Researcher: The target is the RNA-binding protein Hfq from Bacillus: MEETKLKVLQKERNRNRNRNRNTVSLQEKLLQEAMQEKKNVTLILLKGFHIKGTIQGYDLYSILIEAEGKQQLVYKHAISTIRF

The starting antibody Fv, numbered sequentially along each chain: VH: QVQLVQSGAEVKKPGASVKVSCKASGYTFKDYHMSWVRQAPGQGIEWMGWILPGVDHTNYAQKVQGRVTMTTDRSTSTAYMDLRSLRSDDTAVYYCARGRRMVFADGGEGHAFDVWGQGTTVTVSS VL: DVVMTQSPLSLPVTLGQPASISCRSSQSLLHEQYGNLLNWFQQRPGQSPRRLIYKVSNRDSGVPDRFSGSGSGTDFTLKISRVEAEDVGFYYCMQELQLPLTFGGGTKVEIK

Folding the sequences together gives this model.
């Protein structure tokens, strides 16, 4: 009885851990979706500037956005909000 | 066959400038940051900064901020690192190294510094 | 800046014996999406650095399986199960979590 209950709890922990490891972060999911759907997004910068455009790419540190045919690289630490 | 080929060794006096080139081949130049690092004699490796070609956006390490300019020429797939106001402690081997690929709509995954140039020795004699 | 500390600074080993190199970071290298962003490089005498392992434990193509990486958070280890003569040189860890990118001070592996 106790051994079986422990096995179930360990299984649940392992499944939760595996699910978390296999789950794409909400940020990356939204960035990928916006790129694939070519959404116009708004980057709201910490200094208050708004950049409206389409996300062309990203990495760990930055987002590449295109507006009016020109690309800019914006570091994530300078962004307060992304409106999708 | 991804390659990074750097310009030859340089000997400079204090106060001069040096410009090192790094010609890339075998991959899409604009998709990857290009990093510059240096290694002083008997010392570890120090990251100096990087540039994303095409956009030409740079990020410099604080220690060299104000003395370094990184540029690219997309028509020749060449990155440049210009270091000004040289001092004797700038004596090092300078490397270019390919950074992580940007993630685009087609996906993909890269990992930083998988390809290195052969190095460029810069000697600043006092 | 993330400080990367390697030990030992010098590692004399007998051919065919194991070698172990420690790398510690001043803060966790764990990214919630990508795992621990710690890479290992080998620099043979007179050569450019070569990446051996990315993201703690993933060997690059052409890297012998006697090289392995492990660790998490702030503590990481590179192991060579049986040192060969070609393994002489310097080994560096590097964190890829945040800018500026930072390297460990290096470990010299030499045959005694």
């Amino acid at each position: 009885m106790e051994e079986t209950k422990l096995k179930v709890l360990q299984k649940e922990r392992n499944r939760n851990r595996n699910r978390n490891r296999n789950t794409v972060s909400l940020q990356e999911k939204l960035l990928q979706e916006a790129m694939q759907e070519k959404k116009n997004v708004t980057l709201i910068l910490l200094k208050g500037f708004h950049i409206k455009g389409t996300i062309q790419g990203y990495d760990l540190y930055s987002i590449l956005i295109e507006a009016e045919g020109k690309q800019q690289l914006v570091y994530k630490h300078a962004i307060s909000t992304i409106r999708f | 066959q991804v390659q990074l080929v750097q310009s030859g060794a340089e000997v400079k006096k204090p106060g001069a400038s040096v410009k090192v080139s790094c010609k890339a081949s075998g991959y899409t130049f604009k998709d990857y940051h290009m990093s510059w690092v240096r290694q002083a004699p008997g010392q570890g490796i120090e990251w100096m900064g990087w540039i994303l070609p095409g956009v030409d956006h740079t990020n410099y390490a604080q220690k060299v901020q104000g003395r370094v300019t990184m540029t690219t020429d997309r028509s020749t797939s060449t990155a440049y690192m210009d270091l000004r106001s040289l001092r004797s402690d700038d004596t090092a081997v300078y490397y270019c190294a390919r950074g992580r690929r940007m993630v685009f709509a087609d996906g993909g995954e890269g990992h930083a510094f998988d390809v290195w140039g052969q190095g460029t020795t810069v000697t600043v004699s006092s | 800046d993330v400080v990367m500390t390697q030990s030992p600074l010098s590692l004399p080993v007998t051919l065919g014996q194991p070698a172990s190199i420690s790398c510690r970071s001043s803060q966790s290298l764990l990214h919630e999406q990508y795992g621990n962003l710690l890479n290992w490089f080998q620099q043979r005498p007179g050569q450019s650095p070569r990446r051996l392992i990315y993201k703690v434990s993933n060997r690059d193509s052409g890297v012998p399986d006697r090289f392995s990486g492990s660790g998490s958070g702030t503590d990481f280890t590179l192991k060579i199960s049986r040192v060969e003569a070609e393994d002489v040189g310097f080994y560096y860890c590097m964190q890829e979590l945040q800018l500026p990118l930072t390297f460990g001070g290096g470990t010299k592996v030499e045959i005694k």

Modeller: Every structure and outcome here is computed, and none is measured.

Researcher: Light Tyr34, in CDR-L1, hydrogen-bonds to target Glu28 and rests against Leu60. Would a Tyr34→Trp variant be predicted to beat the starting design?

Modeller: Probably not; they'd be even, so tyrosine stays. Tryptophan loses the hydrogen bond but still covers Leu60, suggesting that either ring suits this hydrophobic spot.

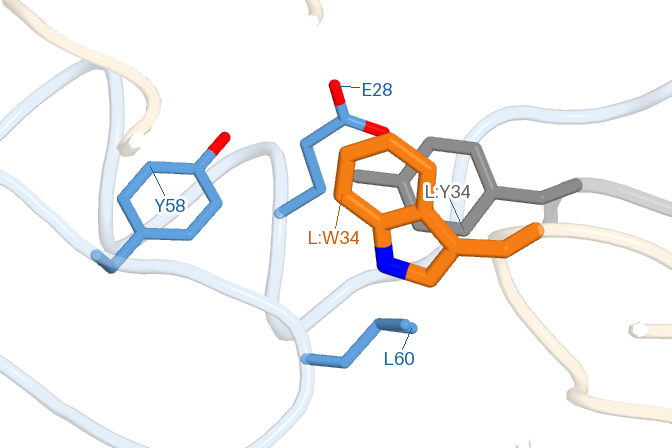
Light Tyr34→Trp near target Glu28, Tyr58 and Leu60, with the old side chain gray, the new orange and the target blue. In every panel, a dashed line is a polar contact in that particular model; the text goes by what most predictions agree on, which may be fewer bonds.

Researcher: Heavy Gly54, in CDR-H2, has no lasting contact, while heavy Val103, in CDR-H3, lies against target Tyr58, bonded backbone to backbone. Which way does predicted binding move with Gly54→His and Val103→Ala?

Modeller: Upward, and this becomes the working design. His54 hydrogen-bonds to target Gln71, while Ala103 keeps both Tyr58 contacts. A new polar partner may help, and backbone pairing needs little side chain, but neither edit can take sole credit.

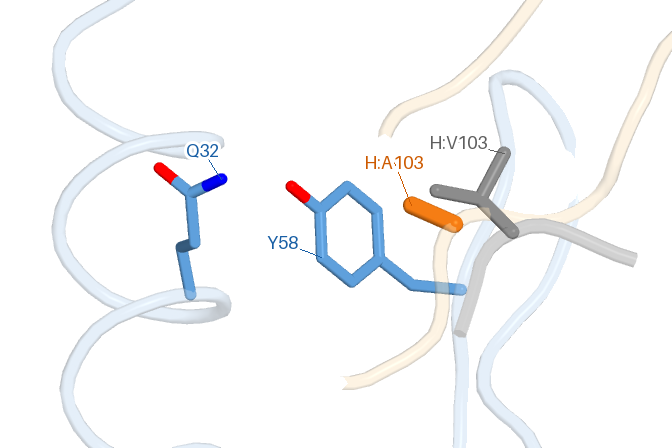
Heavy Val103→Ala with target Gln32 and Tyr58.

Researcher: Consider heavy Gly110→Ser, at a CDR-H3 position with no stable target contact. Does it raise, lower or preserve predicted binding?

Modeller: It lowers it, so glycine stays. Serine finds no partner either, and light Asn36 loses its hydrogen bond to target Asn20. The effect may be indirect, through loop shape.

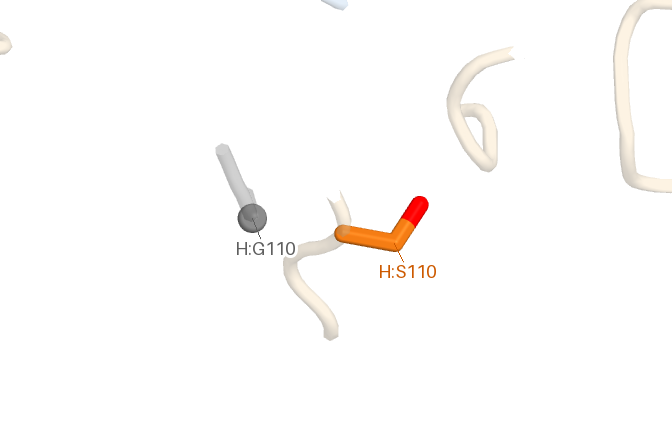
Heavy Gly110→Ser, with no target residue close enough to draw.

Researcher: Heavy Ala105 grazes target Met35 and Gln36, and the backbone of light Glu96, in CDR-L3, hydrogen-bonds to target Tyr61. Do Ala105→Pro and Glu96→Ser push predicted affinity up or down?

Modeller: Far down. Pro105 meets Met35 and Ser96 keeps the backbone bond, but the antibody shifts on the target. Either edit could be disturbing its loop.

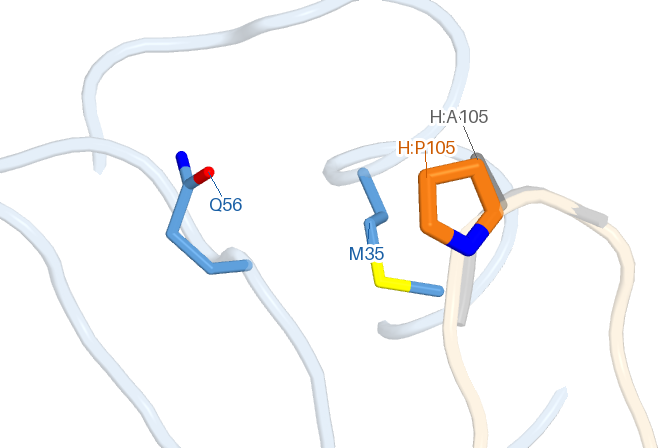
Heavy Ala105→Pro with target Met35 and Gln56.

Researcher: Would light Glu96→Ser alone, at that backbone link to target Tyr61, be predicted to beat the working design?

Modeller: Probably not; it would fall far short, with no reliable placement on the target. This edit is damaging by itself. I infer that the glutamate side chain matters, perhaps by supporting the loop, though its target contacts don't show how.

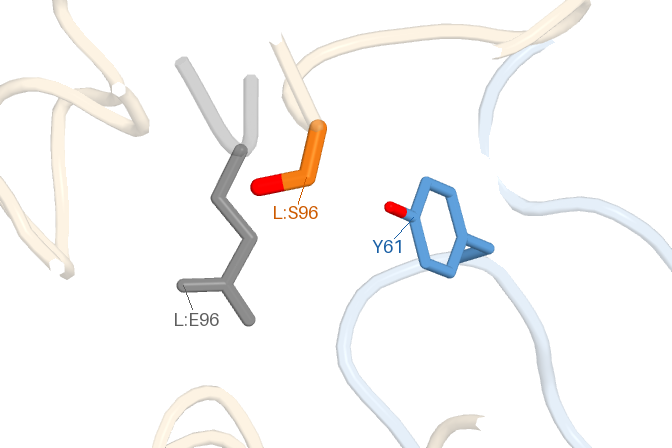
Light Glu96→Ser with target Tyr61.

Researcher: At those same positions, near target Met35 and Tyr61, which way does predicted binding go with heavy Ala105→Met and light Glu96→Phe?

Modeller: Sharply downward. The pose is too uncertain to read contacts from. Losing glutamate could be enough, so methionine's own effect is unknown.

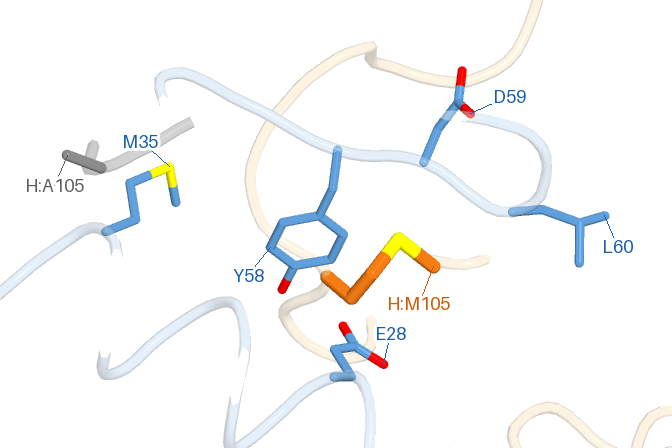
Heavy Ala105→Met, laid onto the earlier design's pose, with target Glu28, Met35, Tyr58, Asp59 and Leu60.

Researcher: Light Gln33 lies against target Ser25 and Gln27, hydrogen-bonding to the latter's backbone. Does Gln33→Thr raise, lower or preserve predicted binding?

Modeller: It preserves it, and glutamine stays. Threonine hydrogen-bonds to Ser25 and touches Glu28, apparently trading one polar contact for a comparable one.

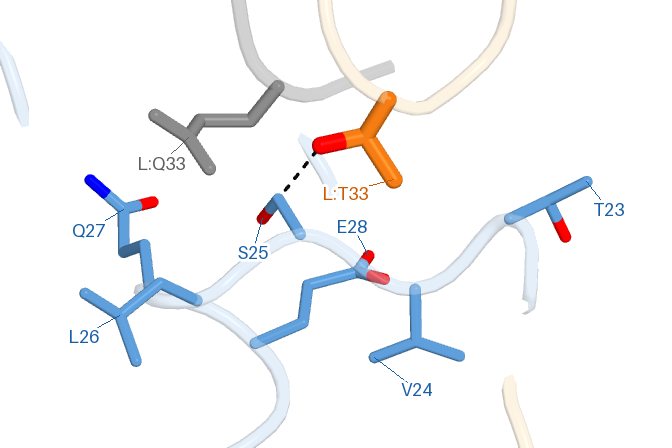
Light Gln33→Thr beside target residues Thr23 through Glu28.

Researcher: Heavy His57 contacts target Leu73 and Tyr75, hydrogen-bonding to the tyrosine, and heavy Met102 covers target Gly57, Tyr58 and Leu64. Where do His57→Ala and Met102→Asn push predicted affinity?

Modeller: Far down, and no dependable pose emerges. Alanine removes a hydrogen-bonding ring, while asparagine replaces a greasy side chain with a short polar one. Either could weaken the hold on the target's strands.

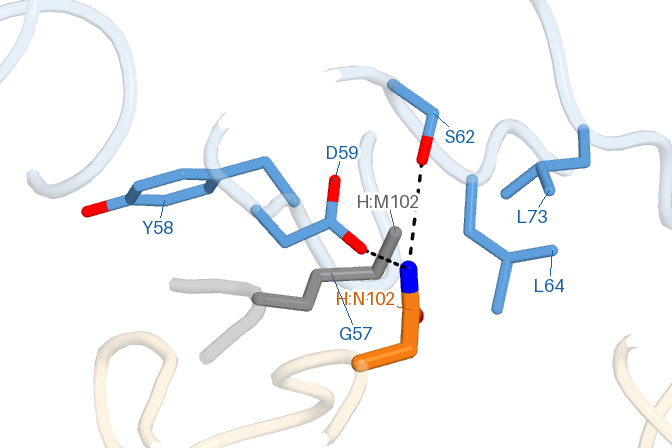
Heavy Met102→Asn with target Gly57, Tyr58, Asp59, Ser62, Leu64 and Leu73.

Researcher: Light Lys55, in CDR-L2, hydrogen-bonds to target Arg21's backbone, and light Glu96 has its link to target Tyr61. Would Lys55→Tyr with Glu96→Val be predicted to beat the working design?

Modeller: Probably not; it would fall short. Val96 keeps the backbone bond, but Tyr55 makes no lasting contact, and heavy Glu109 lets go of target Asp59 and Leu60. Losing the lysine's bond, the glutamate or both may be responsible.

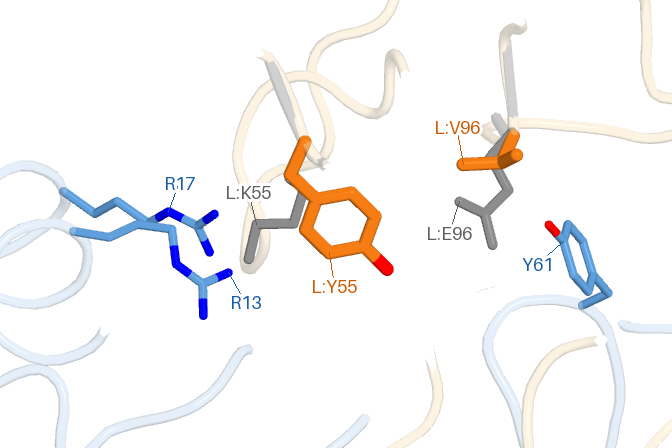
Light Glu96→Val and Lys55→Tyr, the old binder laid onto the new pose, with target Arg13, Arg17 and Tyr61.

Researcher: Heavy His54 hydrogen-bonds to target Gln71, and light Tyr54, in the framework, just brushes target Asn22. Which way does predicted binding move with heavy His54→Ala and light Tyr54→Thr?

Modeller: Downward. Neither replacement holds a target contact. That fits a useful histidine bond to Gln71, although the tyrosine's removal may contribute.

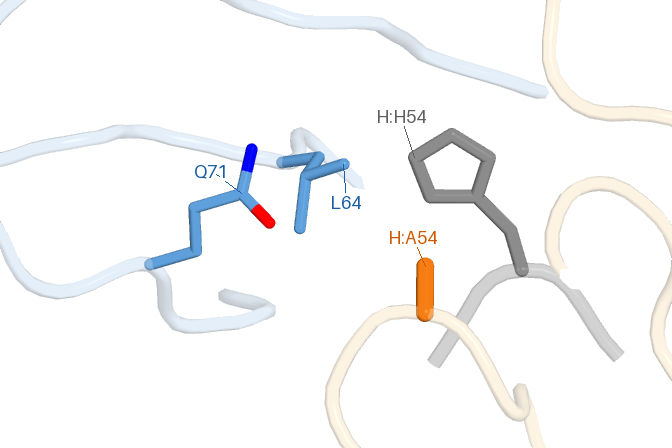
Heavy His54→Ala with target Leu64 and Gln71.

Researcher: Consider light Asn58→Gln with light Gln98→Glu. Asn58 hydrogen-bonds to target Asn20's backbone, and Gln98 skims target Tyr61. What happens to predicted binding?

Modeller: It is preserved, and the working design stands. Both contacts fade, as does light Asn36's bond to Asn20, so these polar links seem to contribute little.

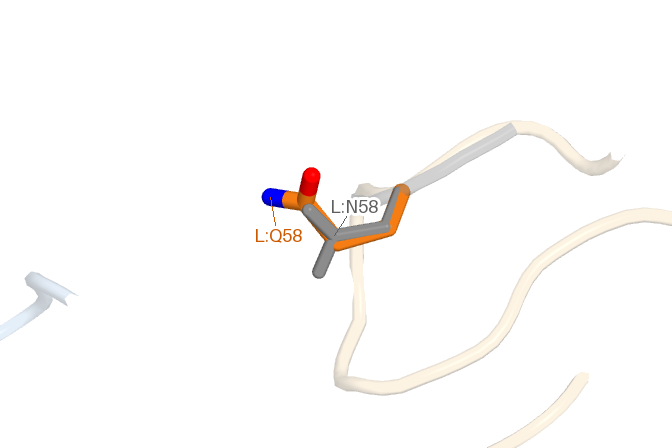
Light Asn58→Gln, the old binder laid onto the new pose, with no target residue close enough to draw.

Researcher: Heavy Phe104 sits against target Gly57, and light Leu99 against target Tyr61. Do Phe104→Trp and Leu99→Pro push predicted affinity up or down?

Modeller: Up, and both join the working design. Trp104 spreads across target Gln56, Gly57 and Leu64, while Pro99 still meets Tyr61. Glycine leaves room for a broad ring, and proline may stiffen CDR-L3; their shares can't be separated.

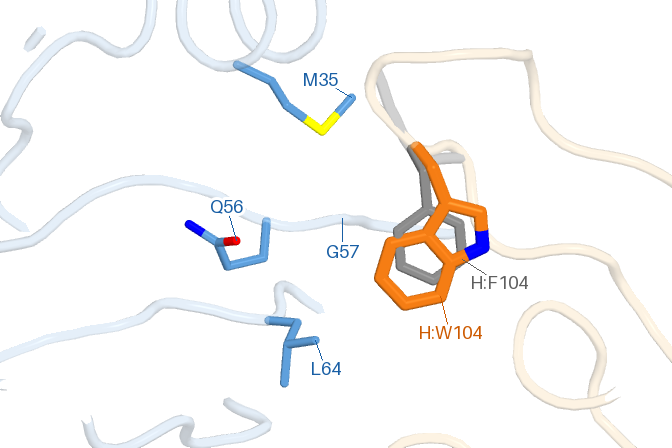
Heavy Phe104→Trp with target Met35, Gln56, Gly57 and Leu64.

Researcher: Heavy Ala105 is only lightly in touch with the target. Light Tyr34 now lies against target Glu28 and Leu60, bonding to Leu60's backbone. Would Ala105→Asn with Tyr34→Gly be predicted to do better?

Modeller: Probably not; it would fall short. Asn105 stays marginal, and Gly34 scarcely reaches Leu60. Since tryptophan was tolerated there, I suspect the missing ring, though asparagine may share the blame.

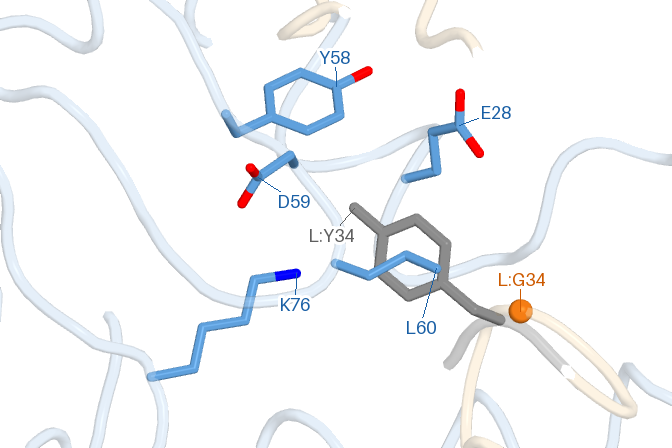
Light Tyr34→Gly with target Glu28, Tyr58, Asp59, Leu60 and Lys76.

Researcher: Heavy His111, in CDR-H3, makes glancing contact with target Asn22. Which way does His111→Pro move predicted binding?

Modeller: Upward, so it is carried forward. Proline has no steady contact itself, but heavy Arg100 gains one with target Asp59, and heavy Val55 with target Leu64. Its restricted backbone may hold CDR-H3 in a favorable shape.

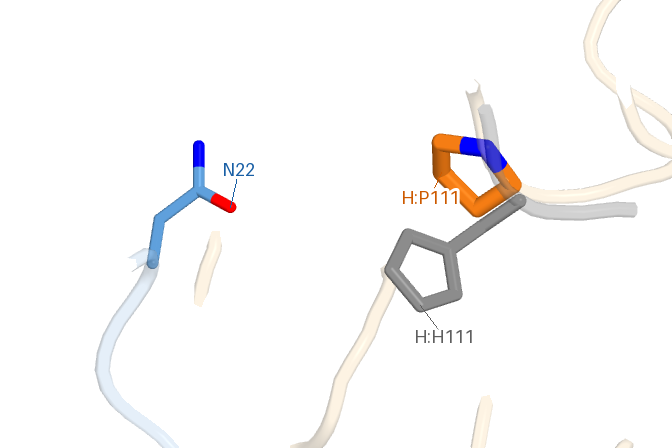
Heavy His111→Pro with target Asn22.

Researcher: Consider heavy Arg100→Leu, where arginine lies against target Asp59 and Leu60. Does it raise, lower or preserve predicted binding?

Modeller: It lowers it greatly, even though leucine touches both and adds Tyr61. Arginine's positive charge probably suits the acidic Asp59, near heavy Glu109, in a way that extra hydrophobic contact cannot replace.

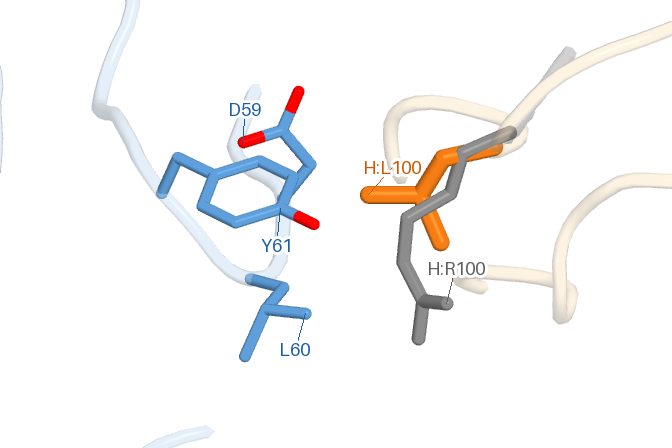
Heavy Arg100→Leu with target Asp59, Leu60 and Tyr61.

Researcher: Heavy Ala105's backbone now hydrogen-bonds to target Gln36, and light Glu96's still bonds to target Tyr61. On this working design, where do Ala105→Pro and Glu96→Ser push predicted affinity?

Modeller: Far down again. Ser96 keeps its bond, while Pro105 touches target Met35 and loses the Gln36 link. Proline lacks a backbone NH, which might matter, but the serine edit was already costly alone.

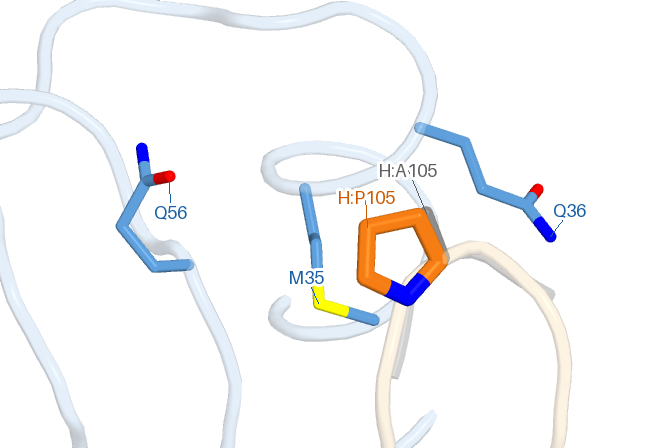
Heavy Ala105→Pro with target Met35, Gln36 and Gln56.

Researcher: Heavy Gly110 still has no lasting contact. Would Gly110→Ser, now beside Pro111, be predicted to beat the working design?

Modeller: Probably not; they'd be even, so glycine stays. Serine again finds no partner. Its earlier cost seems to depend on the surrounding sequence, though the contacts don't explain why.

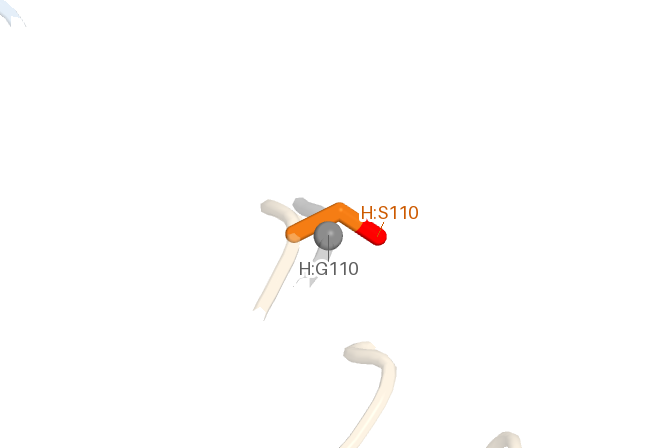
Heavy Gly110→Ser, with no target residue near enough to show.

Researcher: Which design comes out best overall?

Modeller: The one carrying heavy Gly54→His, Val103→Ala, Phe104→Trp and His111→Pro, plus light Leu99→Pro. It has a confidently modelled interface and is predicted to bind far better than the start: VH: QVQLVQSGAEVKKPGASVKVSCKASGYTFKDYHMSWVRQAPGQGIEWMGWILPHVDHTNYAQKVQGRVTMTTDRSTSTAYMDLRSLRSDDTAVYYCARGRRMAWADGGEGPAFDVWGQGTTVTVSS VL: DVVMTQSPLSLPVTLGQPASISCRSSQSLLHEQYGNLLNWFQQRPGQSPRRLIYKVSNRDSGVPDRFSGSGSGTDFTLKISRVEAEDVGFYYCMQELQPPLTFGGGTKVEIK

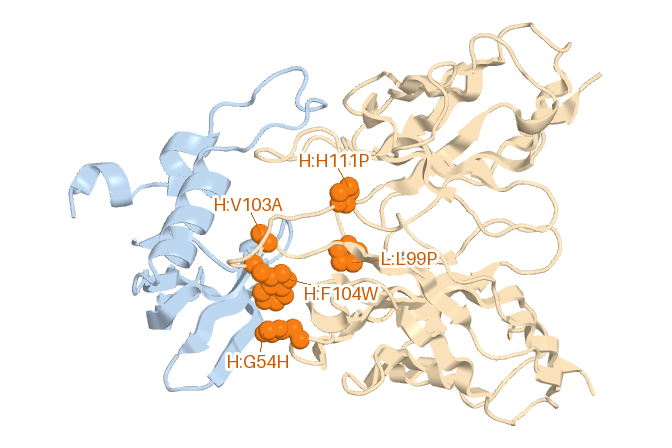
The final complex, target pale blue and binder pale orange, with side chains that differ from the start as orange spheres.

Researcher: What does this target want from a binder?

Modeller: The predictions favor a grip centered on target Gln56 through Tyr61, with Leu64, Gln71, Leu73 and Tyr75 alongside. On the heavy chain, that means positive Arg100 by Asp59, hydrophobic Met102, backbone pairing from position 103 to Tyr58, and a broad aromatic at 104 over Gly57. Histidines at 54 and 57 supply hydrogen bonds to Gln71 and Tyr75, and proline at 111 seems to help indirectly. On the light chain, they favor a ring at 34 against target Leu60, with Glu96 and Pro99 beside target Tyr61. Several of these preferences rest on paired edits.

Light positions 33, 58 and 98 appear to tolerate similar polar residues. The predictions argue against replacing light Glu96, trading heavy Arg100's charge for hydrophobic contact, or shrinking heavy His57 and Met102 together.